A minibinder against a desulfoferrodoxin iron-binding domain

The binder covers an exposed strand edge, and the sheet face beside it, on a desulfoferrodoxin ferrous iron-binding domain-containing protein from Candidatus Caldatribacterium. This surface mixes aliphatic and aromatic side chains with polar ones and is bordered by loops. All structures and outcomes described here come from computational predictions of the complex and its interface, not from measurements.

The target sequence is: MIGLALSVFAGNLALAHPPSQIAASFDPETSLLMIRILHSVPDPRGDHYIDEVRVFLNGKEVIRQYFFSQLSAQEQQAQYLIVDAKKGDVLEVFAHCSKFGDRKVQLTVE

The starting binder, 66 residues long, is: MVRIEVRIEREGDRYRVYLLIIFPNGNYQIIEYFFPYIDDEDTLRSVVRETVEIQRSLAEEQERLR

A model of the two together, with the target as the first chain:
């Protein structure tokens, strides 16, 4: 029995252009959430970029940002002050592509 | 060079804070923050000001790299 995890090779995934990775960190001393969203695009000033970021604190939306372009051809960046995030809280970061696809990650505040 | 306009609205038990970030080319970004209730006006003002300065720093870096 081959235990290959190929359950997500759908044709539409090959055509999707979601962000390839979200790297997020939170500094409890400054309350600063720092986000890098890896998303390669041909022209960061064109019509293909990470156009929306949302942040949730314990399931409740606390940030929503709309962009008109990407920082570079390789990534979008965002930073937010989350003043009421405390040790043990869960932050979820959602990033959406202007063309198709999205990604999210979670982190627990240390 | 980058201009930031701020609006604060009470929405139930939270504050909705809008930042409109206007770039020299006329394009803009919008950020909506949903802050928890803060009953100290000076603290609320300080948090909003710090938020604005973080976003100004990021926006100026984006403008520099264009």
């Amino acid at each position: 029995m081959i235990g290959l995890a190929l359950s997500v090779f759908a044709g539409n995934l090959a055509l999707a252009h979601p962000p390839s990775q979200i790297a997020a960190s939170f500094d409890p001393e400054t309350s600063l959430l720092m986000i890098r969203i890896l998303h390669s695009v041909p022209d960061p000033r064109g019509d293909h970029y990470i156009d929306e970021v949302r942040v949730f604190l314990n399931g409740k939306e606390v940030i929503r940002q709309y962009f008109f372009s990407q920082l570079s051809a390789q990534e979008q960046q965002a930073q937010y002050l989350i003043v009421d995030a405390k040790k043990g809280d869960v932050l979820e970061v959602f990033a959406h592509c202007s063309k198709f696809g999205d990604r999210k990650v979670q982190l627990t505040v240390e | 060079m980058v201009r930031i306009e701020v609006r604060i609205e009470r929405e139930g038990d939270r504050y909705r804070v809008y930042l409109l970030i206007i770039f020299p080319n006329g394009n803009y970004q919008i950020i909506e923050y949903f802050f928890p209730y803060i009953d100290d006006e000076d603290t609320l003002r300080s948090v909003v000001r710090e938020t604005v300065e973080i976003q100004r720093s990021l926006a100026e870096e984006q403008e520099r790299l264009r």

The binder's third strand pairs with the target's edge through backbone hydrogen bonds to target Val62, Arg64 and Tyr66. Its helix lies across the neighbouring surface, from target Val83 past Leu81 and Gln79 to Leu71. Each round makes its replacements in the incumbent, the best design so far, and is judged against it.

The first round changes binder Glu61, in the helix, to Leu, and predicted affinity is essentially unchanged. The glutamate has no consistent partner, and the leucine only grazes target Gln77, probably too lightly for its hydrophobic surface to count. Glu61 stays.

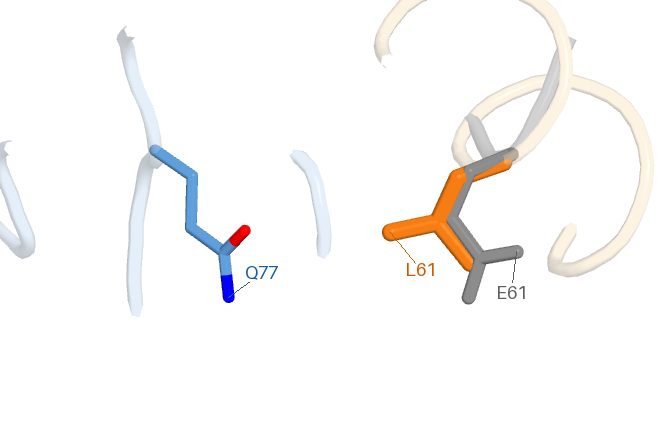
Glu61 to Leu near target Gln77, with the old side chain gray, the new one orange and target residues blue. Here and below, any dashes link polar atoms that lie close in one sampled model; the description keeps to bonds found in a majority of the models.

Next come two replacements in the binder's pairing strand, Ile31 to Glu and Tyr33 to Met. Predicted affinity decreases. Glu31 keeps the isoleucine's contact with target Gln65 and adds Tyr80, but where Tyr33 rests against target Ile63 and Tyr80, the methionine merely brushes Val62 and Ile63. Binder Gln29 also loses its hydrogen bond to target Gln65. Losing the ring and bringing a charge into a packed site are both plausible costs, and this round cannot separate them. Neither replacement is kept.

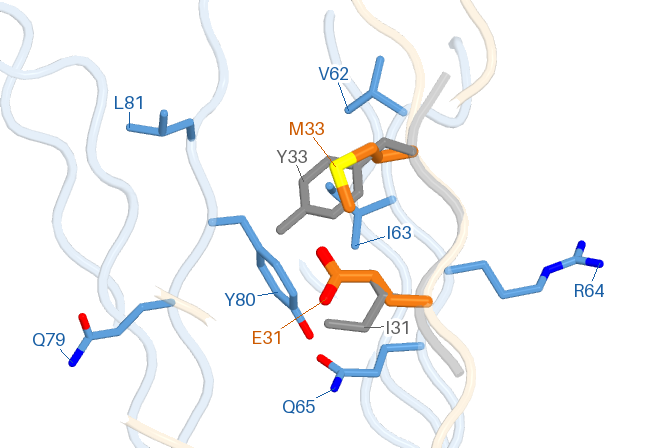
Ile31 to Glu and Tyr33 to Met, with target Val62, Ile63, Gln65 and Tyr80.

Changing binder Gln62 to Ile, late in the helix, decreases predicted affinity. Both side chains lie against target Leu71, but only the glutamine can hydrogen bond to target Ser69. That polar link seems to be worth more than extra hydrophobicity, and Gln62 remains.

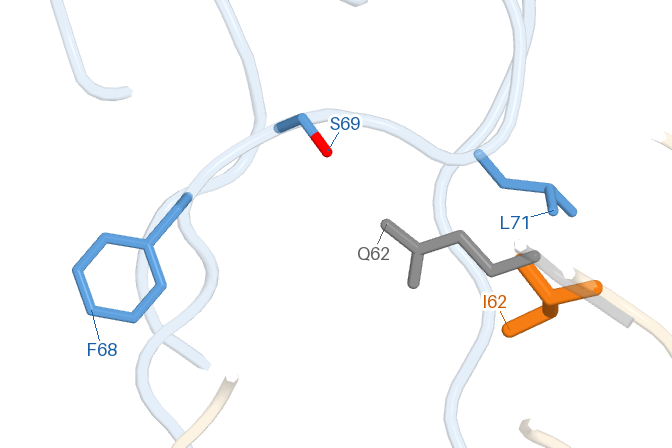
Gln62 to Ile beside target Phe68, Ser69 and Leu71.

With binder Tyr28 changed to Thr, predicted affinity holds steady. This position in the pairing strand makes only glancing contact with target Phe68, whichever residue occupies it, so the ring appears to add little to the interface. The incumbent keeps its tyrosine.

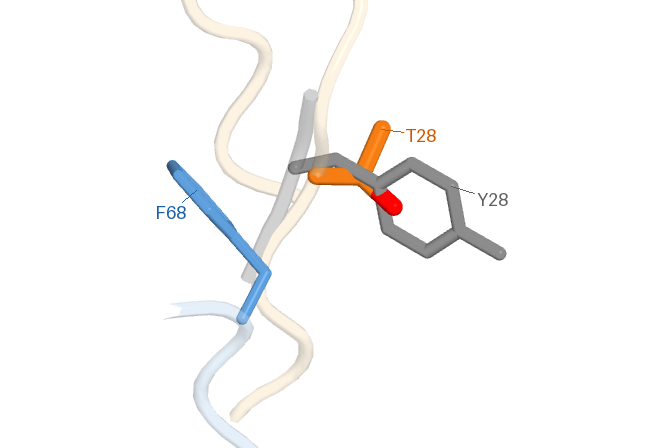
Tyr28 to Thr near target Phe68.

One position earlier, binder Asn27 goes to Ala, and predicted affinity decreases. The asparagine sits against target Phe68, while the alanine makes no lasting contact. New polar links elsewhere, from binder Glu32 to target Arg64 and binder Tyr37 to target Lys60, do not rescue it. The likely cost is reduced cover of the phenylalanine ring, which even a polar side chain can provide. Asn27 is retained.

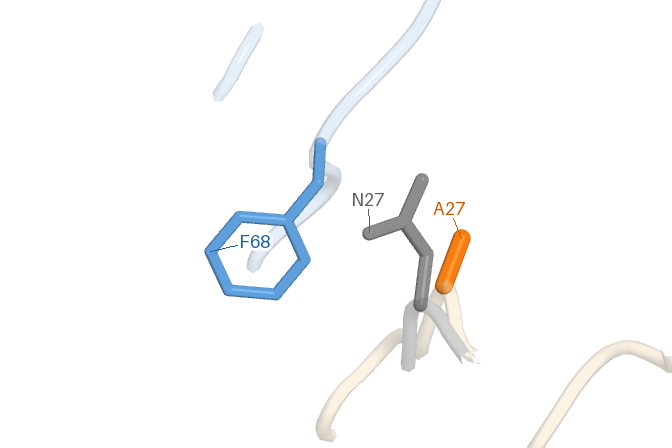
Asn27 to Ala next to target Phe68.

The following round combines binder Gln29 to Leu, in the strand, with Leu58 to Tyr, in the helix. Predicted affinity decreases sharply. Gln29 hydrogen bonds to target Gln65 and lies against Phe67 and Phe68; the leucine keeps only Phe67. Tyr58 still meets target Gln79, but trades the leucine's contact with Ala78 for packing and a hydrogen bond at Gln77. The branched leucine may fit the aromatic pair poorly, or the tyrosine may be too bulky under the helix. Either could be responsible, and both are dropped.

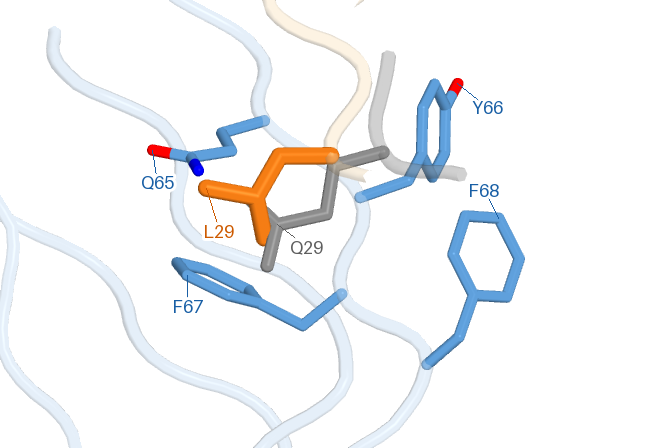
Gln29 to Leu with target Gln65, Tyr66, Phe67 and Phe68.

When binder Glu32 is changed to Asn, predicted affinity decreases. The backbone hydrogen bond to target Arg64 survives, so the contacts offer no direct explanation. Asparagine is generally less comfortable in a strand, and it lacks the charge that lets Glu32 form a salt bridge with Arg64 in some of the models. Glu32 stays in place.

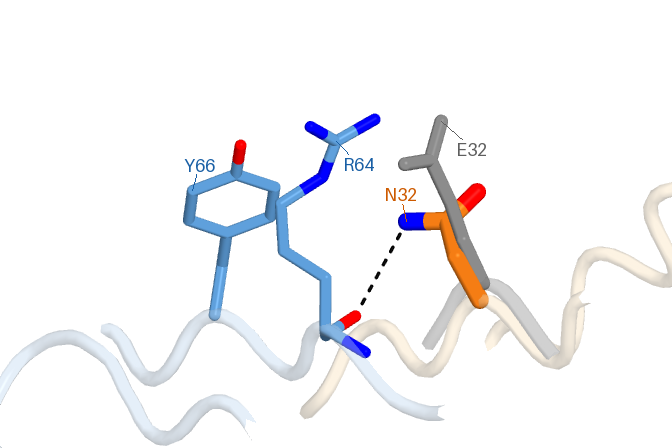
Glu32 to Asn opposite target Arg64 and Tyr66.

Binder Val47 to Ile, in the helix, then comes together with Arg66 to Gln at the C-terminus, and predicted affinity increases. Ile47 meets target Val83 as the valine does, and residue 66 only skims target Arg45 before and after. Binder Ile54 also picks up target Gln79. A larger aliphatic group may fit Val83 more snugly, and a neutral tail may ease repulsion from Arg45, but the credit belongs to the pair. Both enter the incumbent.

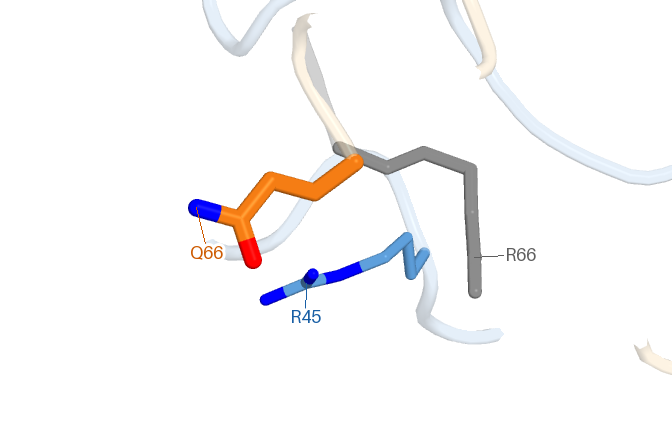
Arg66 to Gln near target Arg45.

The next round takes binder Glu32 to Tyr and Ile47 back to Val, with no appreciable change in predicted affinity. Tyr32 preserves the backbone bond and adds packing against target Arg64 and Tyr66, while Val47 still reaches target Val83. The replacements may both be neutral or may offset each other, so the earlier gain remains unassigned. Glu32 and Ile47 carry on.

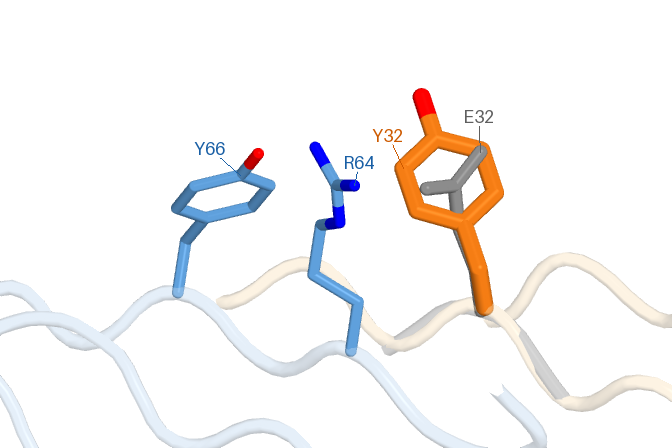
Glu32 to Tyr with target Arg64 and Tyr66.

Changing binder Ile30 to Arg, in the pairing strand, increases predicted affinity. In the incumbent's model the isoleucine holds target Tyr66 only through the backbone, although it also touches that residue in the starting model. Arginine keeps the hydrogen bond and packs against the tyrosine. A long, positively charged side chain is a natural partner for an aromatic ring, which may explain the gain. Arg30 is carried forward.

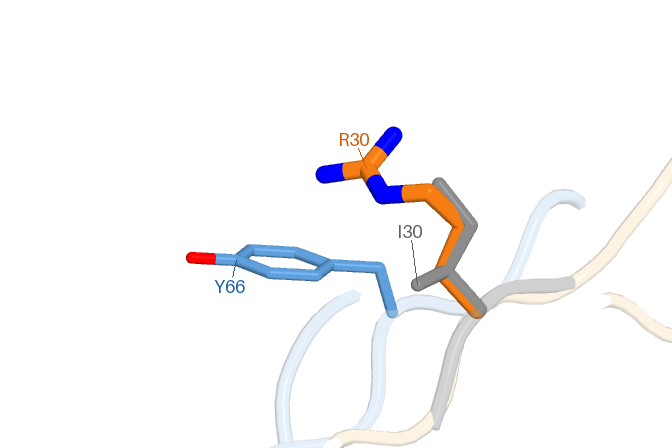
Ile30 to Arg beside target Tyr66.

Binder Gln29 to Met leaves predicted affinity about level. Methionine gives up the hydrogen bond to target Gln65 but, unlike the earlier leucine, stays against both Phe67 and Phe68. This suggests that the bond is dispensable when a flexible side chain covers both rings. The incumbent retains Gln29.

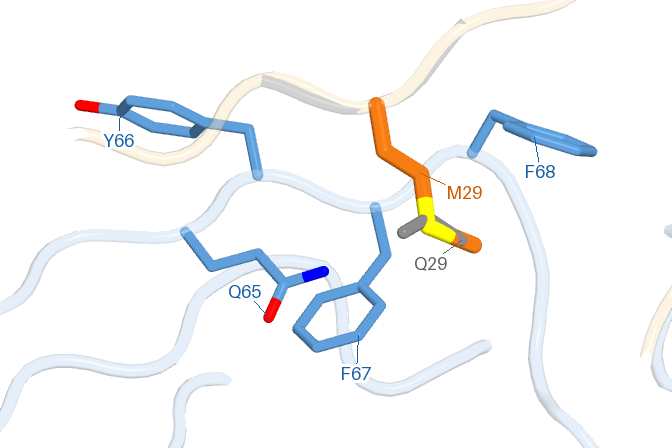
Gln29 to Met with target Gln65, Tyr66, Phe67 and Phe68.

In the middle of the helix, binder Ile54 goes to Ser, and predicted affinity decreases. The isoleucine nestles against target Leu32, Gln79 and Leu81. Serine exchanges all that packing for hydrogen bonding to Gln79, apparently poor compensation for uncovering the leucines. Ile54 is kept.

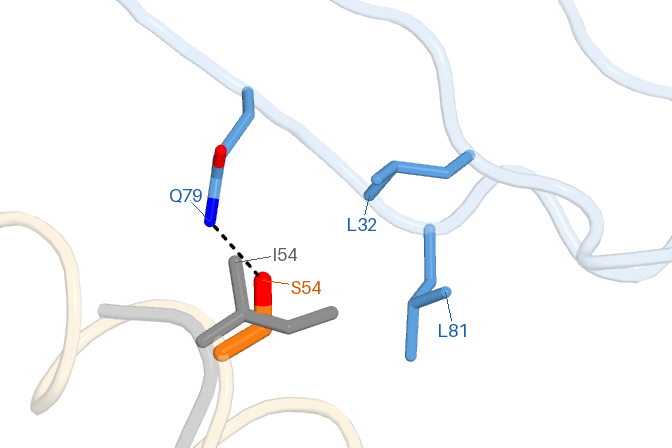
Ile54 to Ser with target Leu32, Gln79 and Leu81.

Binder Glu32 to Gln, together with Pro36 to Glu in the loop after the pairing strand, makes little difference to predicted affinity. Gln32 maintains the backbone bond to target Arg64. Glu36 replaces the proline's packing on target Val83 and Asp84 with a salt bridge to Lys60 and a backbone hydrogen bond to Asp84. Binder Tyr37 gains contact with Asp84, while binder Arg14 loses its bond to the backbone of target Glu61. The gains and losses seem to balance, and neither replacement is adopted.

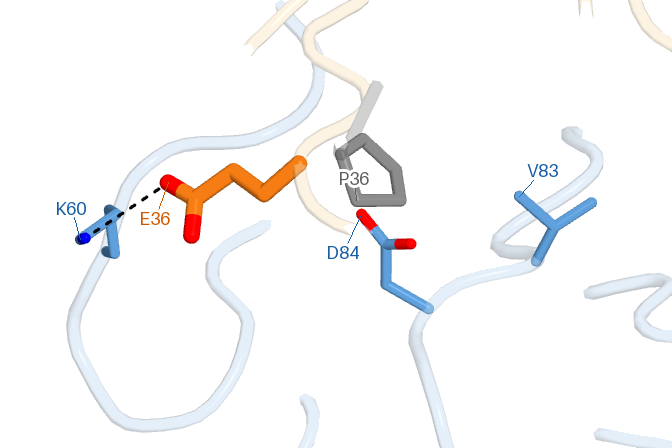
Pro36 to Glu among target Lys60, Val83 and Asp84.

For binder Phe34 to Arg, near the end of the pairing strand, predicted affinity again stays much the same. The backbone bond to target Val62 persists, but the ring's packing on that valine goes. Binder Arg14 loses its bond to target Glu61 and lies near the like-charged Lys60, and binder Ile54 loses target Leu32. The contacts do not explain why this costs so little, though the ring is evidently not essential. The incumbent is unchanged.

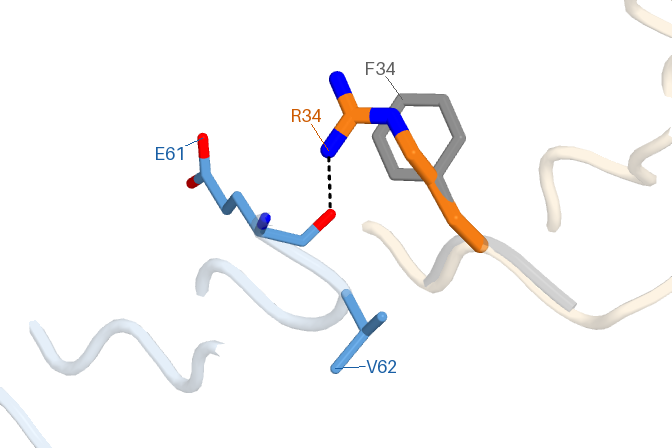
Phe34 to Arg near target Glu61 and Val62.

Swapping binder Arg30 to Lys has no clear effect on predicted affinity. Lysine reproduces both the backbone bond and the packing with target Tyr66, suggesting that length and positive charge matter more than arginine's particular head group. Arg30 stays.

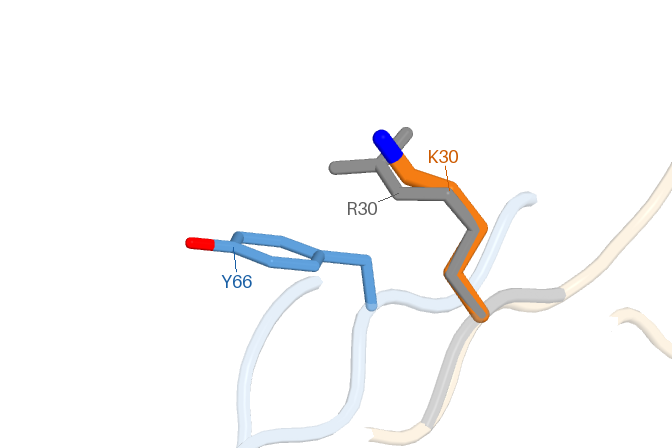
Arg30 to Lys beside target Tyr66.

Binder Phe34 then goes to Leu, and predicted affinity increases. Leucine retains the phenylalanine's backbone bond and packing with target Val62, and also touches Lys60. Binder Arg14 again loses its bond to target Glu61, now resting against Lys60 despite their like charges, while far away binder Gln66 gains a backbone hydrogen bond to target Arg45. The smaller aliphatic side chain may simply fit this end of the strand better. Leu34 is carried forward.

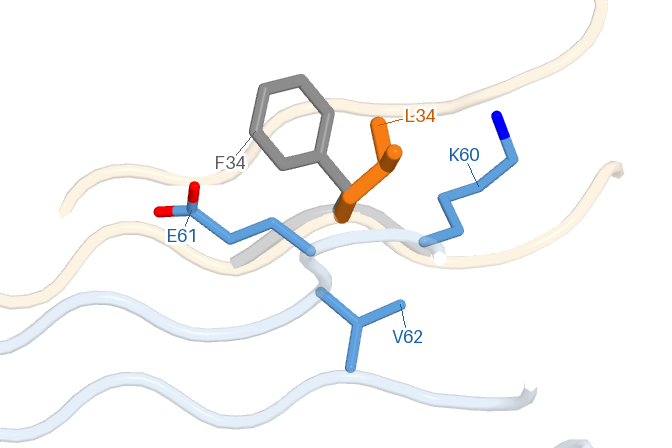
Phe34 to Leu with target Lys60, Glu61 and Val62.

That design is the best overall. It differs from the start by Ile30 to Arg, Phe34 to Leu, Val47 to Ile and Arg66 to Gln. Its predicted affinity is far higher, and its interface is modelled with confidence.

Its sequence is: MVRIEVRIEREGDRYRVYLLIIFPNGNYQRIEYLFPYIDDEDTLRSIVRETVEIQRSLAEEQERLQ

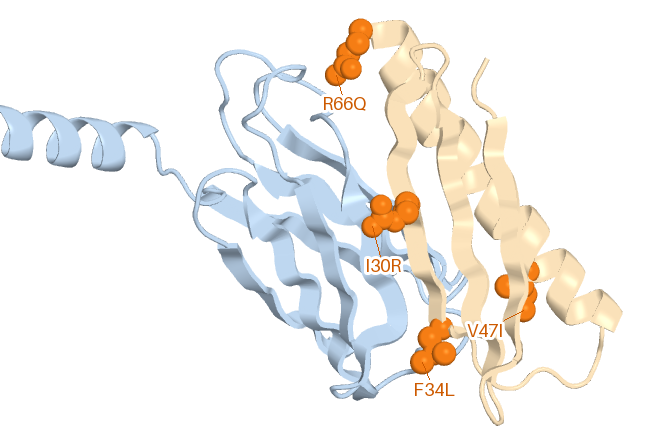
The final complex, with the target pale blue, the binder pale orange and the side chains that differ from the start as orange spheres.

For this target, the predictions favor a binder strand that pairs with the exposed edge through the backbones of positions 30, 32 and 34. Position 30 suits a long basic side chain, Arg or Lys, against target Tyr66, and position 34 suits leucine against target Val62 and Lys60. Position 32 keeps Glu, with Gln and Tyr tolerated in the combinations tried. Target Phe67 and Phe68 are best kept covered, by Gln or Met at binder position 29 and, for Phe68, by Asn27. Binder Ile31 and Tyr33 are worth preserving together over target Gln65, Ile63 and Tyr80.

Along the helix, the predictions favor aliphatic packing from Ile47 on target Val83 and Ile54 on target Leu81 and Gln79, followed by Gln62 hydrogen bonding to target Ser69. Neutral Gln66 near target Arg45 is supported only jointly with Ile47, and binder positions 28 and 61 appear permissive. They argue against Ala at 27, Asn at 32, Ser at 54 and Ile at 62, and against combining Glu31 with Met33 or, especially, Leu29 with Tyr58. On this surface, a new hydrogen bond bought at the expense of good hydrophobic packing is not expected to strengthen binding.